# A nanobody against a DUF3365 domain-containing protein

Target, from Pseudomonadota: MYKKLTITLFAAIISLPVLASDDVTEARALIKQFGSTLKGQLVGAMKEGGPVKALKFCNVRAPGIASDTAASSGWEVGRTSLKIRSKENAPDAWELGVLEQFESKKASGADPAKLDFSEVVESNGKKIFRYMKAIPTEKACLKCHAAKVSPEVEAELKELYPDDKARGFKEGDIRGAFSLSKPL

Starting nanobody: QVQLQESGGGLVQPGGSLRLSCAASGRTSSSYVMGWFRQAPGKGREFVASIRRIVGDTDYTDSVKGRFTISRDNAKNTMYLQMNNLKPEDTATYYCARTKGWRAYETAEFYDHWGQGTQVTVSS

Computed backbone of the complex, before any changes:
Amino acid sequence: MYKKLTITLFAAIISLPVLASDDVTEARALIKQFGSTLKGQLVGAMKEGGPVKALKFCNVRAPGIASDTAASSGWEVGRTSLKIRSKENAPDAWELGVLEQFESKKASGADPAKLDFSEVVESNGKKIFRYMKAIPTEKACLKCHAAKVSPEVEAELKELYPDDKARGFKEGDIRGAFSLSKPL
Amino acid sequence: QVQLQESGGGLVQPGGSLRLSCAASGRTSSSYVMGWFRQAPGKGREFVASIRRIVGDTDYTDSVKGRFTISRDNAKNTMYLQMNNLKPEDTATYYCARTKGWRAYETAEFYDHWGQGTQVTVSS
Repeated sequence: MYKKLTITLFAAIISLPVLASDDVTEARALIKQFGSTLKGQLVGAMKEGGPVKALKFCNVRAPGIASDTAASSGWEVGRTSLKIRSKENAPDAWELGVLEQFESKKASGADPAKLDFSEVVESNGKKIFRYMKAIPTEKACLKCHAAKVSPEVEAELKELYPDDKARGFKEGDIRGAFSLSKPL
Repeated sequence: QVQLQESGGGLVQPGGSLRLSCAASGRTSSSYVMGWFRQAPGKGREFVASIRRIVGDTDYTDSVKGRFTISRDNAKNTMYLQMNNLKPEDTATYYCARTKGWRAYETAEFYDHWGQGTQVTVSS
């Protein structure tokens, strides 16, 4: 007398979280590439002519580094901040909200070096993957970003960035964030 | 190198419409923010509008808000400026331009490539 066990298969609704994970992995790789290139050129300029040379190099070259990373990947890639040095890095409404969220999490004890955020947003009927990663202020950054910097740095900042707001940082503060966007 | 070519300028009566096109050639347009500037005789270049490639955000100078619409067709590598309700003060040479970096801004110094310009004349 054989009991037939009838197994009713419930069709599970398959969520697809893998696409977001793959996009996050790609975004992180691009940040490493962009960040390493920018830091390498900054360090080179510091060795050649100190903080003044580094400011001139970043003013002239940083836009091109972002453009090259974006061109090679098809992503929009750059940096944004609540306290901007270059006006082109002013946050959009979505980035502003994420930057404020990062500050709130840091105030609650989160490590700025580990803060990131991703979201799929819709714009003009198109889905866009967006990713941000906080940039902590390291000790070396303070030569150009602290409340007090050398007189030669002050003079160069006034010439290159007369509306500069990227001052008064301390080690461990959130300097800004990488911001990346990809069409879906 | 990137080449930018404007078209669609001309003579139009006040209240009329024109559509400018900017065709970009070269391999690098996929990453760039593009914009329109204009220059009336004896004046500097004035920002008109810009559009981001991926996010699609737009920005306009106050005097054209509600009348001009910037758009882009990424497949055709072409940016457009639809100009409605044209006024005599819109008379200028219109230039398309591409940014040095990832964001457009109102200052021409942030743009590294320029078209040759197309004339728009609004006259009765």

The target site spans a sheet surface (Glu76 to Arg79, Arg130, Ser181) and a neighbouring charged stretch, Lys87 to Glu95. The binder reaches it mainly through its CDR2 and CDR3 loops. Numbering is sequential along each chain, with no antibody scheme. All structures and binding outcomes are computer predictions, not measurements.

Each mutant is compared with the baseline, the best design so far, which is initially the starting nanobody.

## The sheet around target Glu76 and its neighbours

The first mutant combines I54R and W102F. Binder Ile54 rests on target Glu76 and Ser181 to Pro183, while binder Trp102 covers Glu76 to Arg79 and Ser179 and hydrogen-bonds to Asn89. The prediction flags a possible affinity loss. The binder shifts, and its Arg54 pairs with target Glu76 while its Arg52 loses its salt bridges. The smaller Phe102 covers less strand and cannot donate tryptophan's hydrogen bond. These losses may outweigh the new pairing.

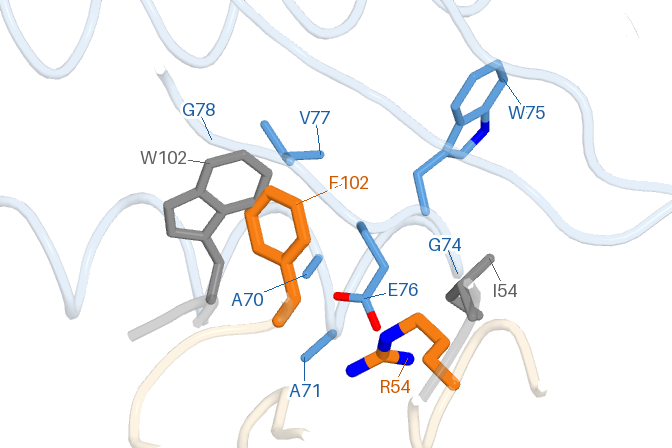
W102F and I54R beside target Ala70 and Gly74 to Gly78, with old side chains gray, new ones orange and target residues blue. Only one of the repeated predictions is pictured each time, with dashes for its possible hydrogen bonds; the text counts only contacts that most of the models share.

Next, I54R is paired with Y105L, replacing a binder tyrosine that leans on target Lys87. This mutant is predicted to be a far worse binder than the baseline. It cannot be placed reliably on the target, so contacts offer no explanation.

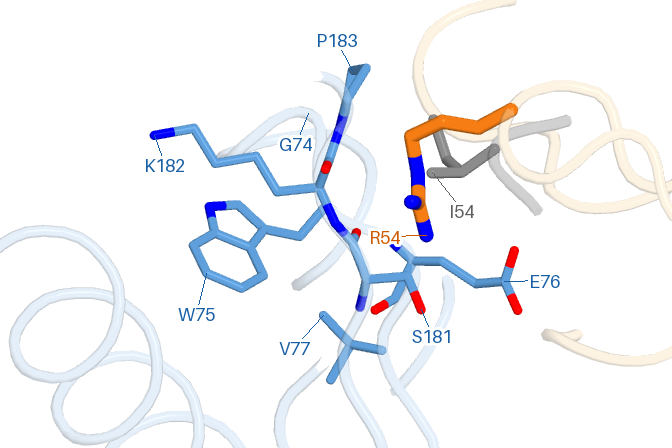
I54R, overlaid on the baseline pose, near target Glu76 and Ser181 to Pro183.

R52L and R103H replace two binder arginines: Arg52 forms salt bridges with target Glu76 and Asp92, and Arg103 with target Glu95. Given both substitutions, the nanobody is expected to bind far worse. No dependable pose emerges, although removing positive partners for these acidic residues is a plausible cause.

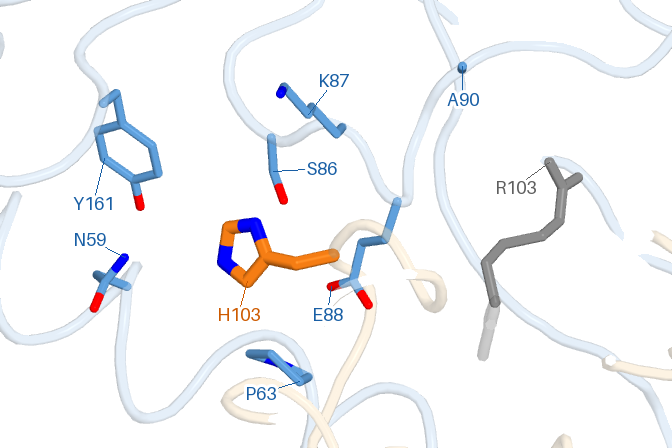
R103H, overlaid on the baseline pose, near target Lys87, Glu88 and Ala90.

R52S, K100E and Y105I alter the binder's salt-bridging Arg52, its Lys100, which has a backbone hydrogen bond with target Ser67, and its tyrosine against target Lys87. Relative to the baseline, this mutant is predicted to bind far worse. Its placement is uncertain, but the shift toward negative charge may suit the acidic patches poorly.

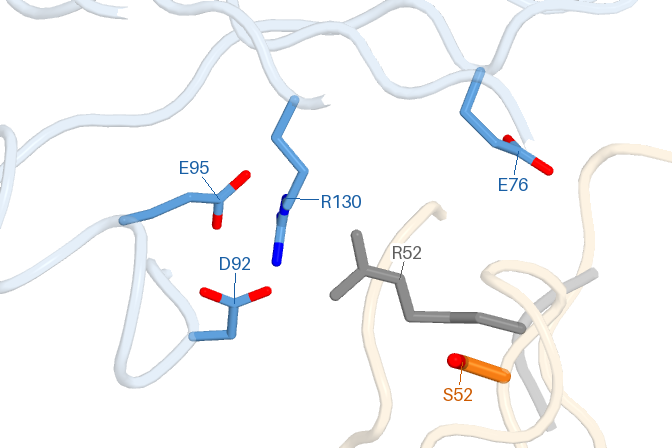
R52S among target Glu76, Asp92, Glu95 and Arg130.

S31K, I54T and W102F change both Ile54 and Trp102 on the binder, along with Ser31, which grazes target Ala70. The calculations indicate that the combination strongly disfavors complex formation. The geometry is unresolved, so reduced packing by the smaller residues at 54 and 102 is only a conjecture.

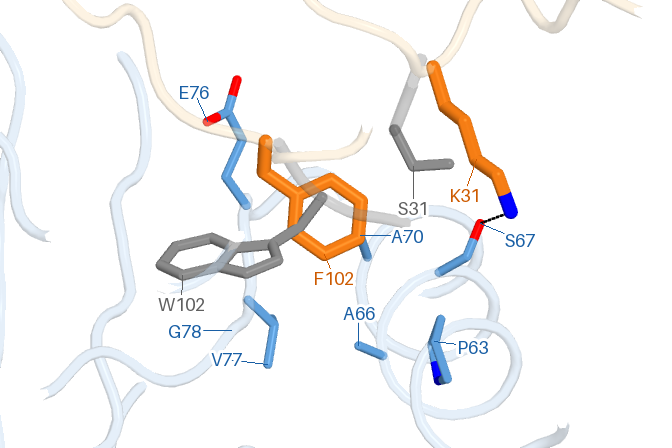
W102F and S31K near target Ser67, Ala70 and Glu76 to Gly78.

I54R and W102F now return with D57L. Binder Asp57 lies near target Asp92, another negative charge. The prediction flags a possible affinity gain, and all three substitutions enter the baseline.

In a shifted pose, binder Leu57 packs against target Ile128 and Arg130, and binder Thr58 and Tyr60 gain hydrogen bonds to target Ser123 and Asn124. Binder Arg54 pairs with target Glu76, and Phe102 lies along the same strand. Only D57L separates this mutant from the first, so it makes the difference in this background, probably by replacing repulsion with nonpolar packing.

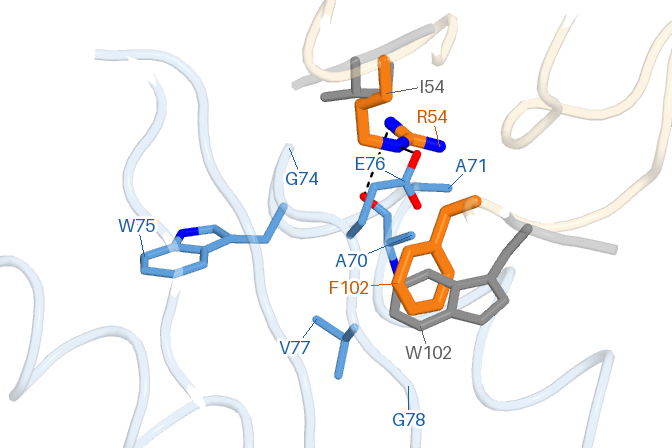
W102F and I54R near target Ala70 and Gly74 to Gly78, with the old binder overlaid on the new pose.

## CDR3 and the target backbone near Ala90

G56A and Y105D come next. Binder Gly56 brushes target Ser123 and Ile128, while binder Tyr105 now rests on target Ala90 and hydrogen-bonds to the backbone of Glu88 and Ala90. The mutant is modelled as a far worse binder than the new baseline. Ala56 changes little in its contacts, but Asp105 loses the tyrosine's bonds and packing. Its short reach is a likely cause, though the substitutions are not separated.

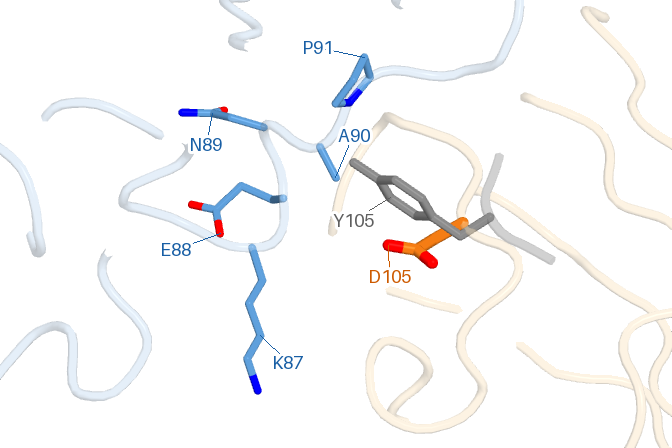
Y105D beside target Lys87 to Pro91.

T99R, A104V and Y105L all fall in CDR3. Unlike the bonded Tyr105, Thr99 has no lasting target contact, and Ala104 only skims target Asp92. With these substitutions, the nanobody is expected to bind worse. Binder Arg99 gains a salt bridge to target Glu88, but Leu105 merely grazes target Lys87. The added charge pair apparently cannot offset the lost contacts.

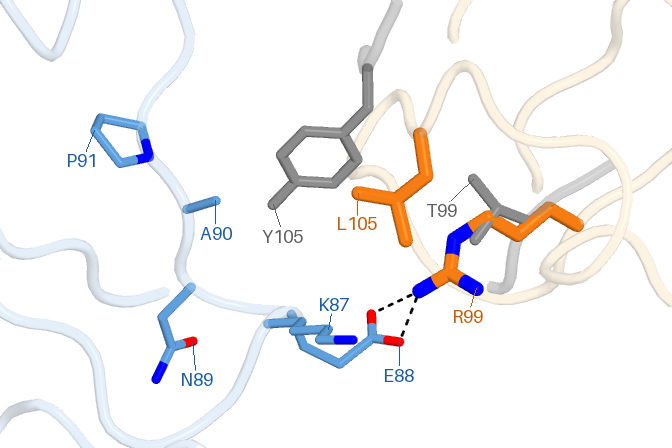
Y105L and T99R near target Lys87, Glu88 and Ala90.

## Binder position 54 and the surrounding loops

S30D, R54G and G56P replace binder Ser30, lightly touching target Ser67, the flexible Gly56, and Arg54. That arginine lies against target Ala70 and Gly74 to Glu76, bonding to the Ala70 backbone and pairing with Glu76. This mutant is predicted to bind worse than the baseline. Binder Pro56 gains packing with target Lys126 and Ile128, but Asp30 and Gly54 make no lasting contact. Vacating the arginine's niche may cost more than proline returns.

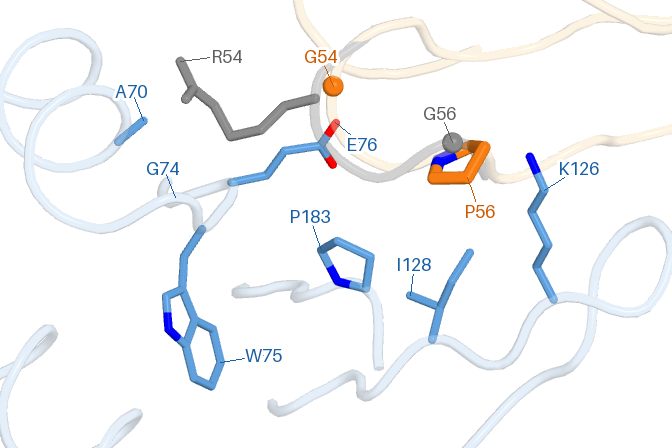
R54G and G56P near target Ala70, Glu76, Lys126 and Ile128.

R54I, R103K and Y105T change Arg54 and Tyr105 together with binder Arg103, which pairs with target Glu95 and bonds to the backbone of Arg79 and Glu88. The calculations indicate that this set disfavors complex formation. Binder Ile54 keeps some packing, Thr105 disengages, and Lys103 retains only the salt bridge. Lysine preserves charge without arginine's broad array of donors, so lost backbone bonds at all three positions may contribute.

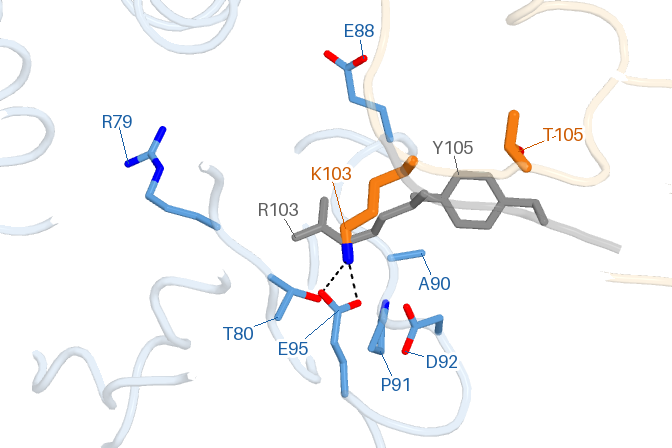
R103K and Y105T near target Arg79, Glu88, Ala90 and Glu95.

R54K, K100E and Y105L replace the backbone-bonding Arg54 and Tyr105, plus binder Lys100, which now has no steady partner. The prediction flags a possible affinity loss. Binder Lys54 bonds to the backbone of target Ala70 and Trp75 but packs less widely, and Leu105 touches target Ala90 without hydrogen bonding. Either change, or the charge reversal at 100, could be responsible.

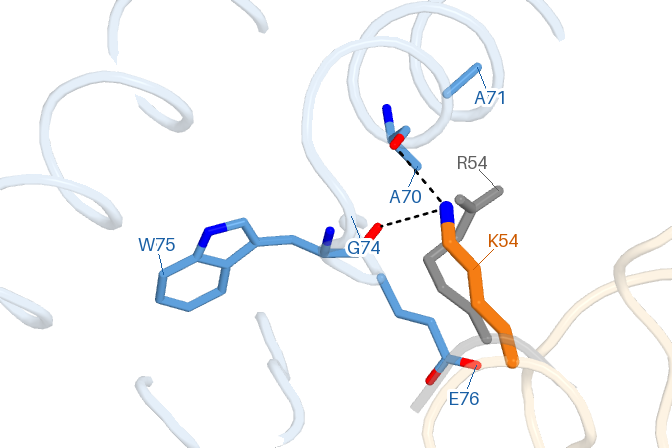
R54K beside target Ala70 and Gly74 to Glu76.

R54Y and G56A put a ring in place of the arginine at target Glu76 and add a methyl group near target Ile128. The mutant is predicted to be a far worse binder than the baseline. No trustworthy pose is available to explain this. Both mutants containing G56A fare very poorly, so alanine might disturb the loop, but neither isolates it.

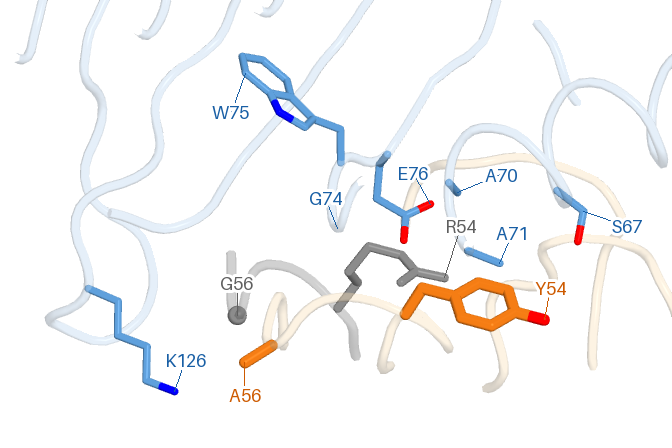
R54Y and G56A near target Ala70, Trp75, Glu76 and Lys126.

## In and around the contact loops

V33T and R53W change binder residues in CDR1 and CDR2 that have no persistent contact with the target. Given this pair, the nanobody is expected to bind better, and both join the baseline. Neither new residue engages the target steadily. Elsewhere, binder Arg52 takes over the salt bridge to target Glu76 from Arg54, Thr58 packs against target Asn124, and Glu109 gains a backbone hydrogen bond with target Lys87. An indirect effect on loop shape is plausible, with no way to credit either substitution alone.

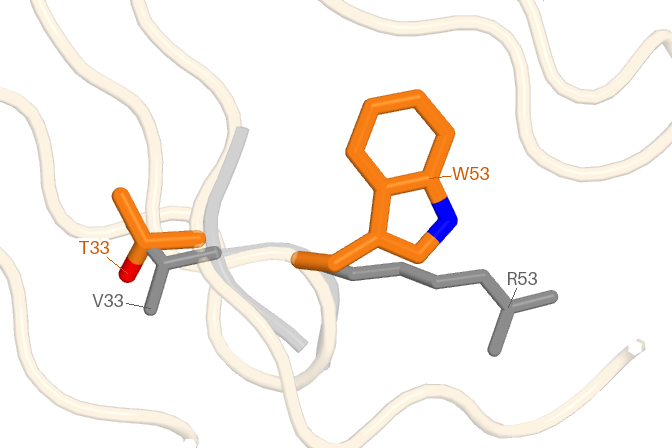
V33T and R53W, with no target residue close enough to draw.

A104V and T107D alter binder Ala104, at the fringe of target Asp92, and Thr107, which has no regular target contact. Relative to this baseline, the mutant is predicted to bind worse. Neither replacement finds a partner, while binder Arg103 and Tyr105 lose their bonds to the backbone of target Glu88 and Ala90, respectively. The substitutions may displace these neighbours.

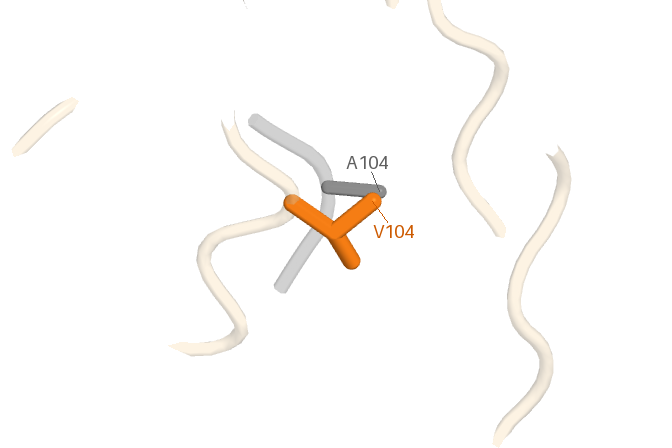
A104V, with no target residue within drawing range.

V55H and F102W enlarge binder Val55, which sits against target Glu76, Ser181 and Pro183, and binder Phe102, which covers Glu76 to Gly78. The calculations indicate a roughly neutral effect on complex formation, and the baseline stays. Binder His55 bonds to the backbone of target Gly74, and Trp102 touches target Glu76 and Ser181. Binder Arg54 regains its salt bridge while Arg52 loses its own, so gains and losses seem to cancel.

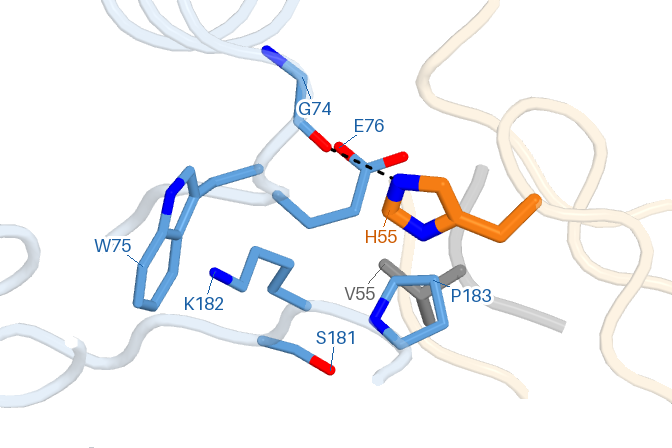
V55H near target Gly74 to Glu76 and Ser181 to Pro183.

R54G, T99R and Y105R replace the binder's unengaged Thr99 and the side chains bonded to the backbone of target Ala70 and Ala90. The prediction flags a possible large affinity loss. Binder Arg99 again pairs with target Glu88, but Gly54 and Arg105 scarcely reach the target, and Thr58 and Tyr60 lose contacts with target Asn124. Loosening both loops together may explain the size of the effect.

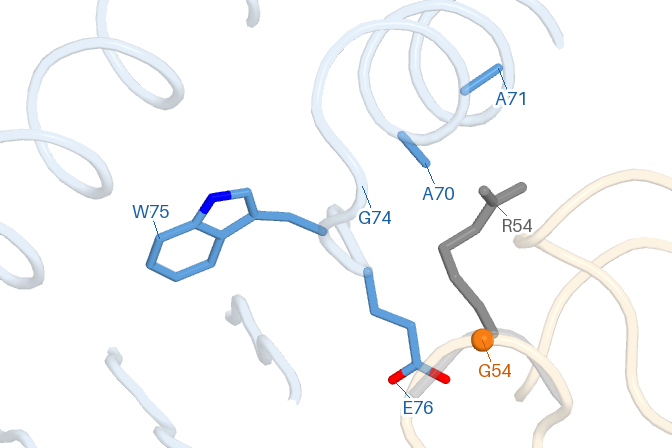
R54G beside target Ala70 and Gly74 to Glu76.

## The interface as a whole

The best design carries V33T, R53W, I54R, D57L and W102F. It is predicted to bind far better than the starting nanobody, with moderate confidence in the modelled interface.

Final nanobody: QVQLQESGGGLVQPGGSLRLSCAASGRTSSSYTMGWFRQAPGKGREFVASIRWRVGLTDYTDSVKGRFTISRDNAKNTMYLQMNNLKPEDTATYYCARTKGFRAYETAEFYDHWGQGTQVTVSS

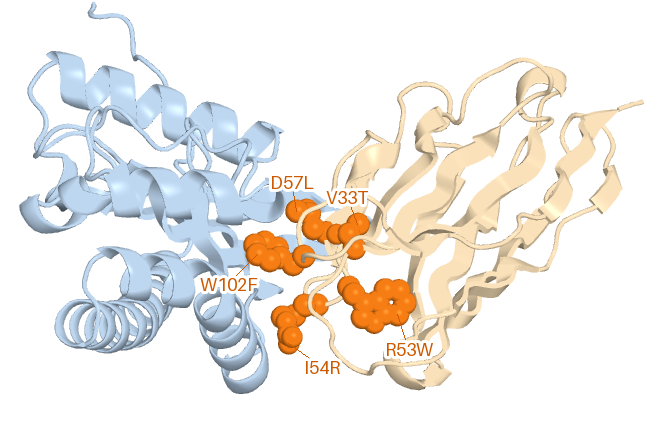
The final complex, with the target pale blue, the binder pale orange and side chains that differ from the start as orange spheres.

In the binder's CDR2, the predictions favor nonpolar leucine over aspartate at 57, facing target Ile128, and this is the best isolated preference. They also favor designs with a positive Arg52 for target Glu76 and Asp92, and a long Arg54 that combines packing with a bond to the target backbone. Binder Thr58 and Tyr60 supply polar groups for target Ser123 and Asn124, while the Thr33 and Trp53 pair appears to help indirectly.

In CDR3, the favored design has an aromatic ring at 102 over the target's Glu76 strand, arginine at 103 for target Glu95 and nearby backbone, and tyrosine at 105 to pack against and hydrogen-bond to target Ala90. The predictions argue against replacing binder Arg52, Arg54, Arg103 or Tyr105, enlarging Gly56 or Ala104, or adding acidic residues to CDR3, although each of these cautions rests on substitutions made in combination.